The starting design is a nanobody that sits against a helical face of an archaeal DUF86 domain-containing protein, touching it with all three CDR loops.

Target: MVDFFWIREKLLSSKKYWPKLEDLLIKTPENLETDIDLQLKGERIFEILGQIILDICTHIIAYSKEPPPQTYSDCMKKLGKLDIITPETAEKTASLVKMRNIIVHQYEKINYHLLFDGLCELHKDFPQFQEEILMWISSQENSEKKNSNTN

Starting nanobody: QVQLQESGGGLVQAGGSLRLSCAASERIPSNYVVGWFRQAPGREREFLAQIFWSSGRTYYAESVKDRTTISRDNAKNTVYLEMNNLNADDTGIYFCAAGYPGYHMREGSADYWGQGTQVTVSS

A model of the two together, with the target as the first chain:
């Protein structure tokens, strides 16, 4: 069954990276292309936050009636189909997952302008995913509780 | 460091309304949630409402949702709580709090707390 505590902990693990993401986005794509320290930070932040999204999605879908997804992008779209996240958020996060695979898992030289664009999109989309997942968990927990006045 | 300050408390007649403000000393981080809690004498602090700072989406405790509104003004770094149809059980100290999302706004999950403002409901 879906482990809401585990999902909340995965989301919370992003907290320490968020100020670092925002600090990086003050820079330019050209700064990222020429500064190895920014490159390492940007690549790692993109990988970590993207993986949090993927881990939560695959966890939820694993306990659903849906067939196993063929791609990580399909997994995100299935969350939208199940009304766990909005179709807009599902489409945006599916796009990020595709981009993540291209940026950080290819054998070729990393395109740091593309990575910067991906970090910008992640900055916009991660909070929406986070909010929608938390609201969904809350709705599931409330429907299970009868005496919740002590919160 | 964010500092939160509640205002708008005081004596209110039963059946009346309260309107509280929570001002932040500096910009609240964009992906934070801000919430309101209260503590009646001799009881534990209880969650009332929260608002996601960036999106403005709200969530309310079931016991108060039919008479409570939380809102924010990003430009003023301020969150508001309005509650109608007050009764004696609404007497207590009202606190605002802010934290990174990952849990429901619970006492233990908030990063910043205000000092609280007293609300007393008389008959």
């Amino acid at each position: 069954m879906v482990d809401f505590f585990w999902i909340r902990e995965k989301l919370l693990s992003s907290k320490k990276y968020w100020p670092k993401l925002e600090d990086l986005l003050i820079k330019t794509p050209e700064n990222l292309e020429t500064d190895i320290d920014l490159q390492l930070k940007g690549e790692r932040i993109f990988e970590i936050l993207g993986q949090i999204i993927l881990d939560i999605c695959t966890h939820i879908i694993a306990y659903s009636k849906e067939p196993p997804p063929q791609t990580y992008s399909d997994c995100m779209k299935k969350l939208g189909k199940l009304d766990i996240i909005t179709p807009e958020t599902a489409e945006k996060t599916a796009s990020l997952v595709k981009m993540r695979n291209i940026i950080v898992h290819q054998y070729e030289k990393i395109n740091y302008h593309l990575l910067f664009d991906g970090l910008c999109e992640l900055h916009k989309d991660f909070p929406q995913f986070q909010e929608e997942i938390l609201m969904w968990i809350s709705s599931q927990e409330n429907s299970e509780k009868k005496n919740s006045n002590t919160n | 460091q964010v500092q939160l300050q509640e205002s708008g408390g005081g004596l209110v007649q039963a059946g009346g309304s309260l309107r509280l403000s929570c001002a932040a000393s500096e910009r609240i981080p964009s992906n934070y949630v801000v919430g309101w809690f209260r503590q009646a004498p001799g009881r534990e602090r209880e969650f009332l409402a929260q608002i996601f700072w960036s999106s403005g989406r709200t969530y309310y405790a079931e016991s108060v949702k039919d008479r409570t509104t939380i809102s924010r003004d990003n430009a003023k770094n301020t969150v508001y709580l309005e509650m109608n149809n007050l009764n004696a059980d609404d007497t207590g100290i009202y606190f605002c709090a802010a934290g990174y999302p990952g849990y429901h706004m619970r006492e233990g999950s908030a990063d910043y707390w205000g000092q609280g403002t007293q609300v007393t409901v008389s008959s």

Numbering runs sequentially along each chain, without an antibody scheme. The structures here are models, so every effect on binding is a prediction.

In CDR1, N31 rests on the target's W18 and P127. In CDR2, F52, S55 and R57 gather around target E131, while F52 and Y59 cover target M135. CDR3 sets Y100 against target S14, K15 and W18, and D111 forms a salt bridge with that same K15.

Every swap is in the nanobody. Each mutant is built from and compared with the template, the best design so far.

Problem: Is Y100H predicted to bind better than the template, worse, or the same?

Solution: Worse. Y100 hydrogen-bonds to target S14 and lies against K15 and W18; with histidine, the model finds no reliable pose. The smaller, more polar ring probably cannot both cover that surface and reach the serine.

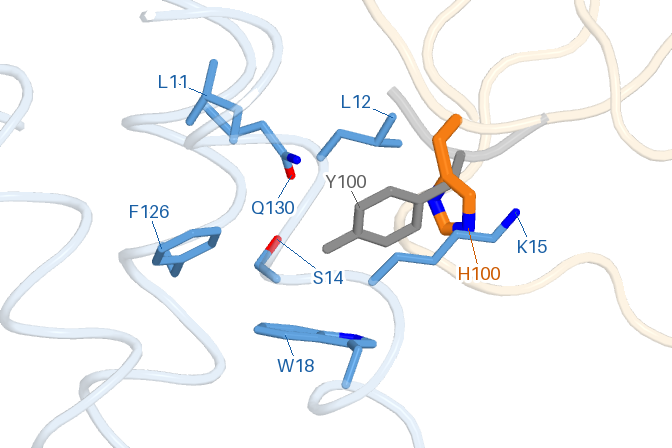
Y100H overlaid on the template's pose near target S14, K15 and W18, with the old side chain gray, the new one orange and target residues blue. The close-ups each come from a single predicted structure, whose polar contacts are dashed; the description keeps to bonds found in a majority of the models.

Problem: Good or bad for predicted binding: H104N?

Solution: Good. Histidine hydrogen-bonds to target S138, whereas asparagine rests against target R8. Binder N31 and Y100 gain hydrogen bonds to target Q130, while P101 loses its bond there and Y103 loses target R8 and E9. The benefit may come from this wider resettling. H104N enters the template.

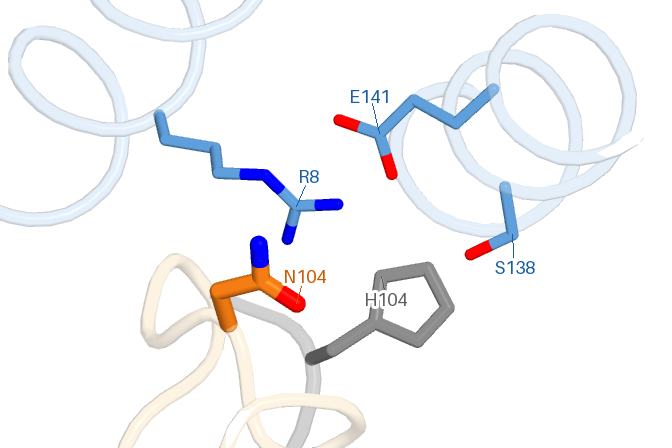
H104N with target R8, S138 and E141.

Problem: Does F52Y+P101A improve predicted binding?

Solution: No, it makes it far worse. F52 covers target E131, L134 and M135, and P101 lies against target Q130. The mutant has no dependable pose. An added hydroxyl may crowd the first site, or losing proline may loosen CDR3; we cannot separate the two.

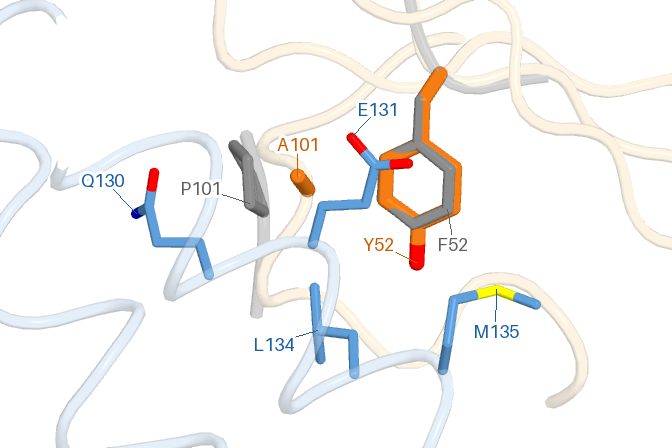
F52Y+P101A overlaid on the template's pose near target Q130, E131, L134 and M135.

Problem: Should we expect S55E+Y59R to bind better, worse, or the same?

Solution: Far worse. S55 hydrogen-bonds to target E131, and Y59 touches target M135 and bonds to N142. No convincing complex remains. Glutamate could repel E131, and arginine may cover methionine less well than an aromatic ring does.

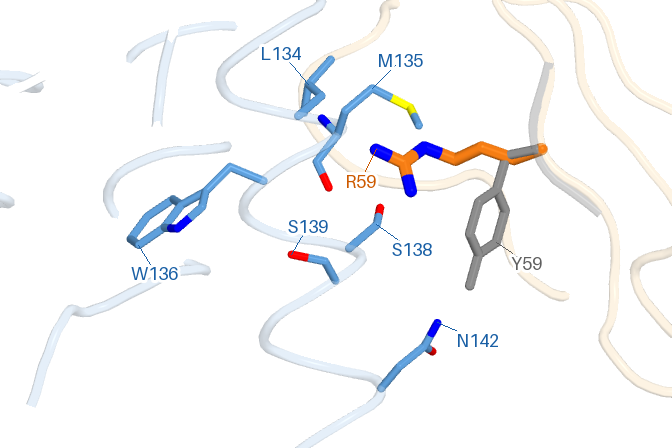
Y59R overlaid on the template's pose near target M135 and N142.

Problem: Is S30V+F52L+Y100V good or bad for modeled binding?

Solution: Very bad. S30 only grazes target E22, but F52 and Y100 bring rings to the target's M135 and W18 patches. The mutant cannot be placed with confidence. Losing aromatic surface and the tyrosine's hydrogen bonds is a plausible cause, though no swap is isolated.

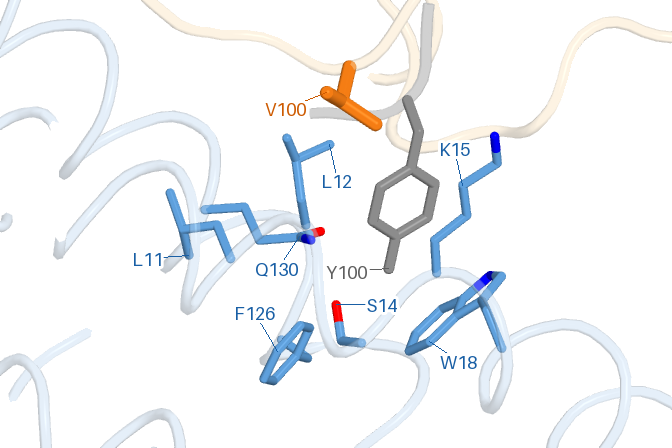
Y100V overlaid on the template's pose near target S14, K15, W18 and Q130.

Problem: Is V33I+M105F predicted to improve binding?

Solution: Yes, greatly. Neither original residue holds a steady target contact; I33 just brushes target L134, and F105 still has none. Binder S30 gains a hydrogen bond to target W18, while R57 leaves target M135. These contacts hardly explain so large a gain, though bulkier hydrophobic residues might brace the loops. Both swaps are kept.

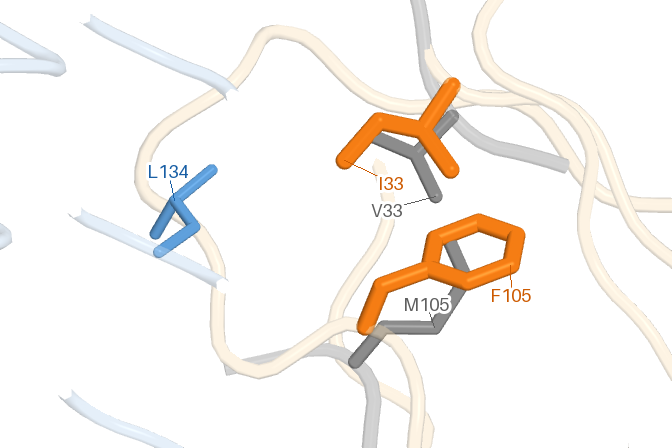
V33I+M105F with target L134.

Problem: Better, worse, or the same for predicted binding: Y32K+S54T+R106K?

Solution: Far worse. In the template, Y32 only skims target K15, S54 skims P127, and R106 skims M135 and S138, yet the mutant has no reliable pose. Such light contacts leave the result unexplained, although K32 might repel the target's lysine.

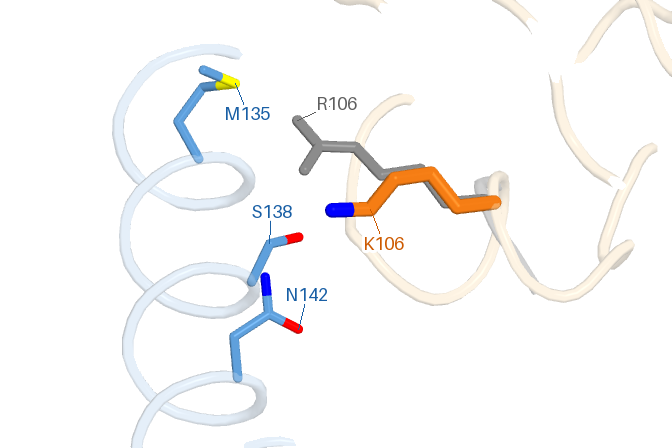
R106K overlaid on the template's pose near target M135, S138 and N142.

Problem: Do we expect R57L to be good or bad for binding?

Solution: Very bad. R57 forms a salt bridge with target E131. With leucine, the nanobody adopts a different pose, placing L57 against target E22 and I26. Leucine offers neither charge nor hydrogen bonds, so a polar partner for E131 seems to help hold the original orientation.

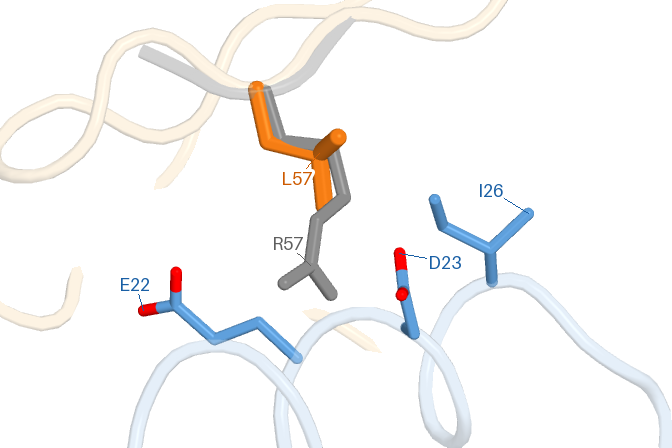
R57L with the old binder overlaid on the new pose, near target E22, D23 and I26.

Problem: Does I33A+Y100R+R106Y strengthen modeled binding?

Solution: No, it weakens it sharply. I33 and R106 touch the target only lightly, whereas Y100 spans target L12, S14, K15 and W18. No trustworthy pose survives. Arginine would trade that ring for a positive charge beside K15, and A33 may remove loop support.

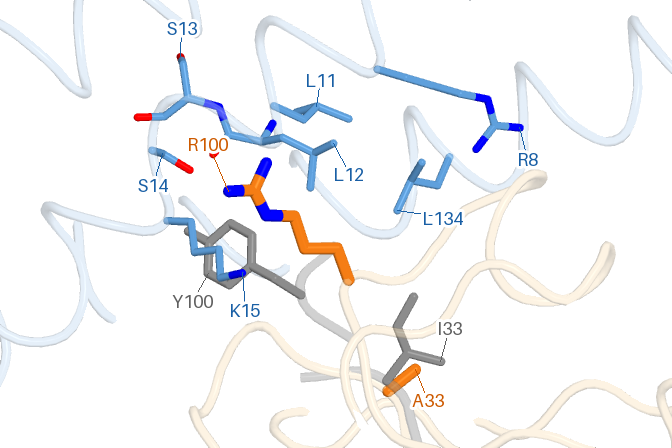
Y100R+I33A overlaid on the template's pose near target L12, S14, K15 and L134.

Problem: Is I33N+F52D predicted to be a better binder, a worse one, or the same?

Solution: A much worse one. I33 borders target L134, and F52 lies over target E131 and M135. The model cannot settle this mutant. Both swaps bring polar groups to a partly greasy patch, and aspartate probably repels E131 too.

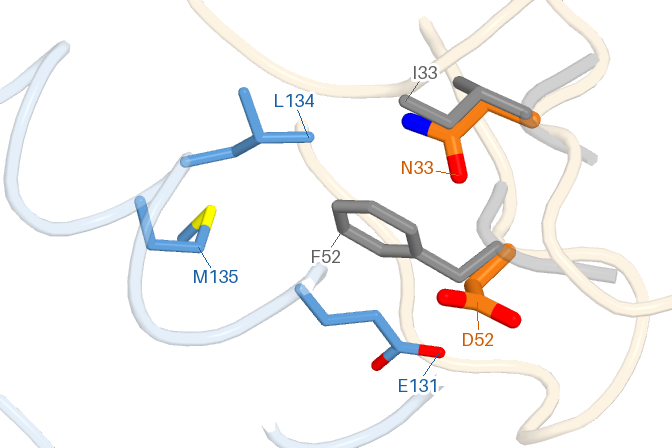
F52D+I33N overlaid on the template's pose near target E131, L134 and M135.

Problem: Good or bad for computed binding: Y103G?

Solution: Very bad. Y103 leans on target L12, hydrogen-bonds to K15, and reaches R8 through its backbone. Glycine leaves no dependable pose. It could still make a backbone bond, so the loss probably reflects the missing side chain or a floppier loop.

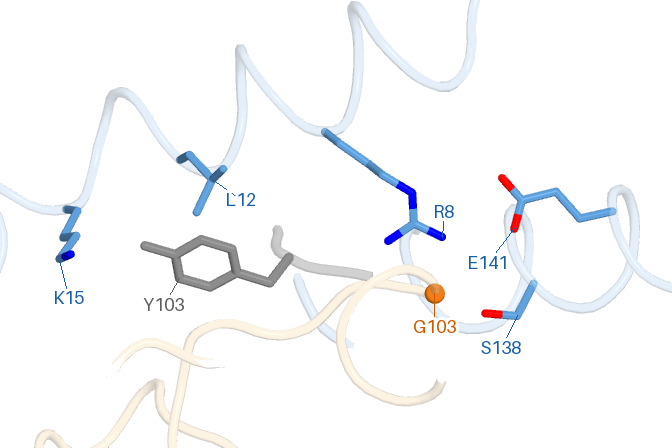
Y103G overlaid on the template's pose near target R8, L12 and K15.

Problem: Is P29V+G99A+N104H expected to improve binding?

Solution: Yes. V29 packs against target W18, where proline had no steady contact. Position 99 has none before or after. The restored H104 stays against target R8 and adds a hydrogen bond to it. Binder S54 also gains a bond to target Q128, and the S30 backbone to target E22. Credit cannot be divided, and all three swaps carry forward.

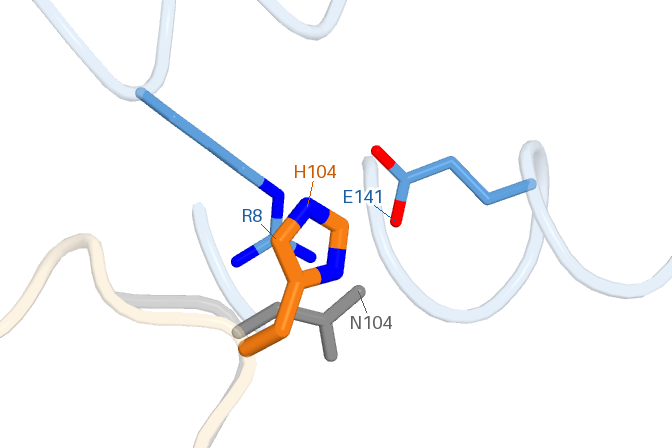
N104H with target R8 and E141.

Problem: Will N31I+S54Y be predicted to bind better, worse, or the same?

Solution: Far worse. N31 hydrogen-bonds to target W18 and Q130, and S54 to target Q128. The mutant finds no convincing placement. Isoleucine's side chain cannot make those bonds, and tyrosine may be too large for the serine's space.

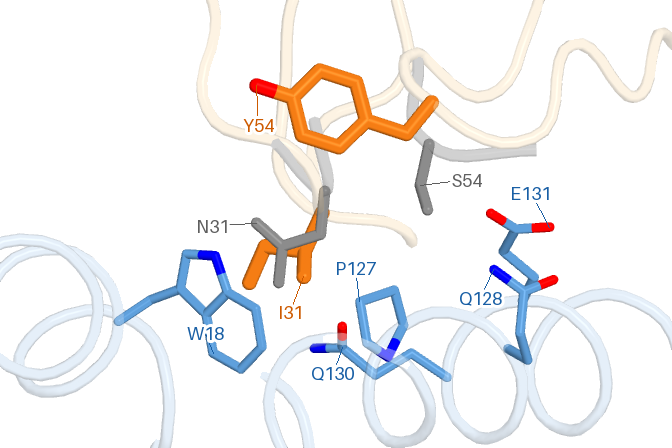
N31I+S54Y overlaid on the template's pose near target W18, P127, Q128 and Q130.

Problem: Is S54Y+Y100L good or bad for predicted binding?

Solution: Very bad. The template's S54 bonds to target Q128 and its Y100 to target S14 and Q130; the mutant has no reliable pose. Leucine stays hydrophobic but lacks the ring and hydroxyl. That fits the other swaps at 100, though S54Y may also be responsible.

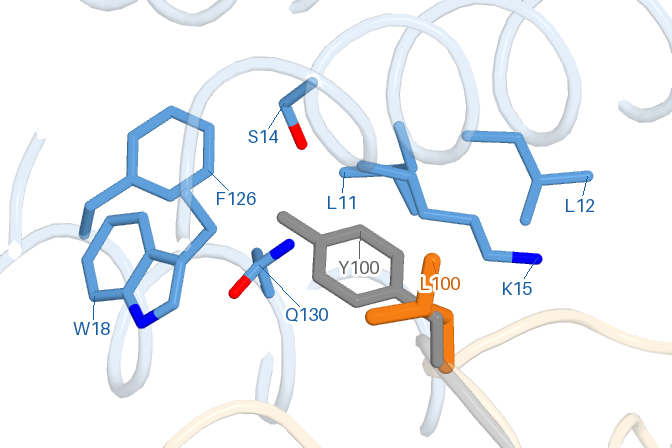
Y100L overlaid on the template's pose near target S14, K15, W18 and Q130.

Problem: Does G102S+Y103S improve binding in the model?

Solution: No, it makes it far worse. Both original backbones hydrogen-bond to target R8. Now the pose shifts: S102 has no steady contact, S103 lands on the target's P29 and F116, and CDR1 loses contacts with target W18 and E22. This turn may need glycine's freedom, tyrosine's bulk, or both.

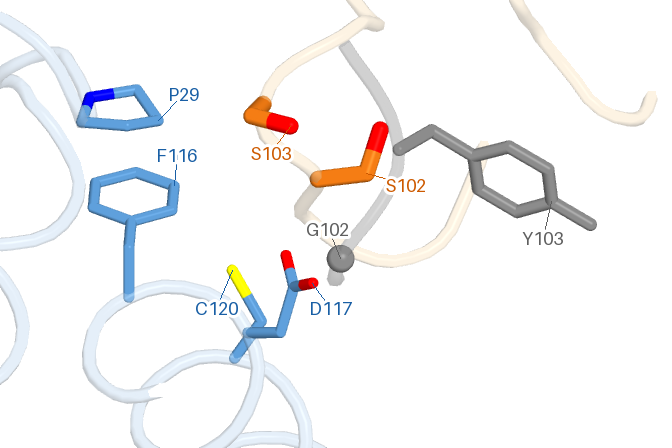
Y103S+G102S with the old binder overlaid on the new pose, near target P29 and F116.

Problem: Better, worse, or the same for expected binding: V29P+R57N?

Solution: About the same, so the template stands. Proline only grazes target W18, where valine packed, and binder S54 loses its bond to target Q128. N57 replaces salt bridges to target E131 and E132 with a hydrogen bond to E131. Set beside R57L, this suggests that polarity can suffice at 57, unless the two swaps offset each other.

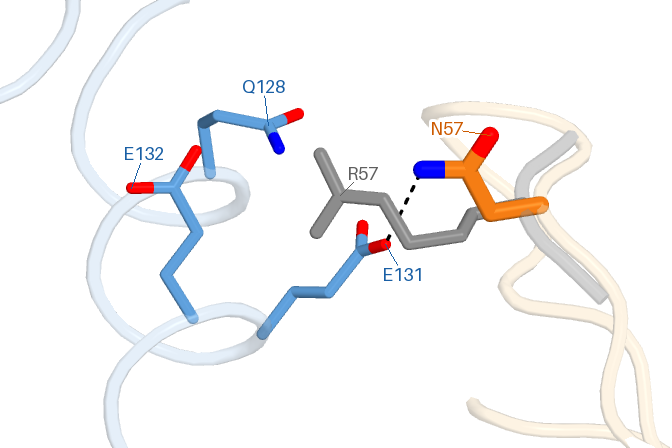
R57N with target Q128, E131 and E132.

Problem: Good or bad for predicted binding: D111G?

Solution: Very bad. D111 forms a salt bridge with target K15, and glycine leaves no confident placement. The charge pair probably anchors CDR3, although added flexibility could also contribute.

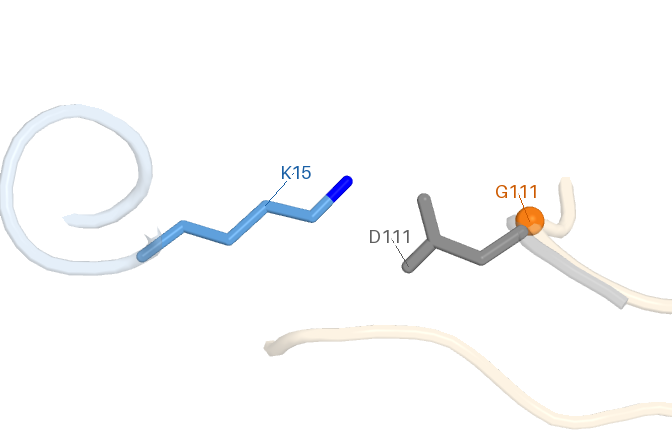
D111G overlaid on the template's pose near target K15.

The best design is the template that emerges from P29V+G99A+N104H. With position 104 back to histidine, it differs from the start by P29V+V33I+G99A+M105F. It is predicted to bind far better, with a confidently modeled interface.

Final nanobody: QVQLQESGGGLVQAGGSLRLSCAASERIVSNYIVGWFRQAPGREREFLAQIFWSSGRTYYAESVKDRTTISRDNAKNTVYLEMNNLNADDTGIYFCAAAYPGYHFREGSADYWGQGTQVTVSS

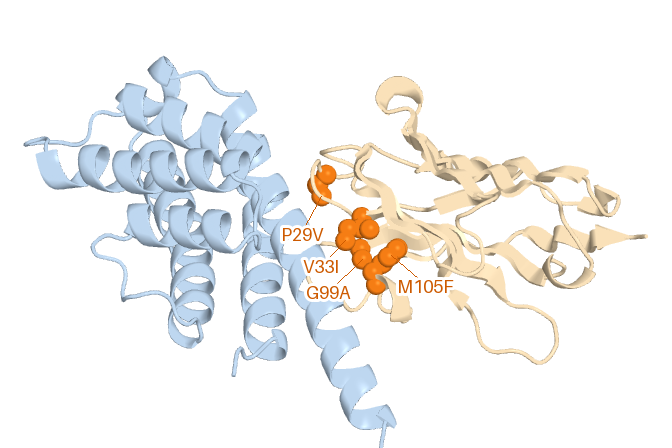
The final complex, with the target pale blue, the binder pale orange and side chains that differ from the start as orange spheres.

So what does this target want? The predictions favor tyrosines at binder positions 100 and 103, packing and hydrogen-bonding along the target's L12 to W18 stretch, and aspartate at 111 opposite target K15. Single swaps support each. They also favor a hydrogen-bond donor at 57 for target E131, either arginine or apparently asparagine.

Combined swaps give less certain support to phenylalanine at 52 over target M135, small polar residues at 31, 54 and 55, and proline and glycine at 101 and 102. Position 104 can meet target R8 with histidine or asparagine. The larger hydrophobic pair I33 and F105 is favored despite scarcely touching the target.

The models argue against shrinking the interface aromatics, removing the charge at 111, or making 57 greasy, and probably against placing acids beside target E131 or bases beside target K15.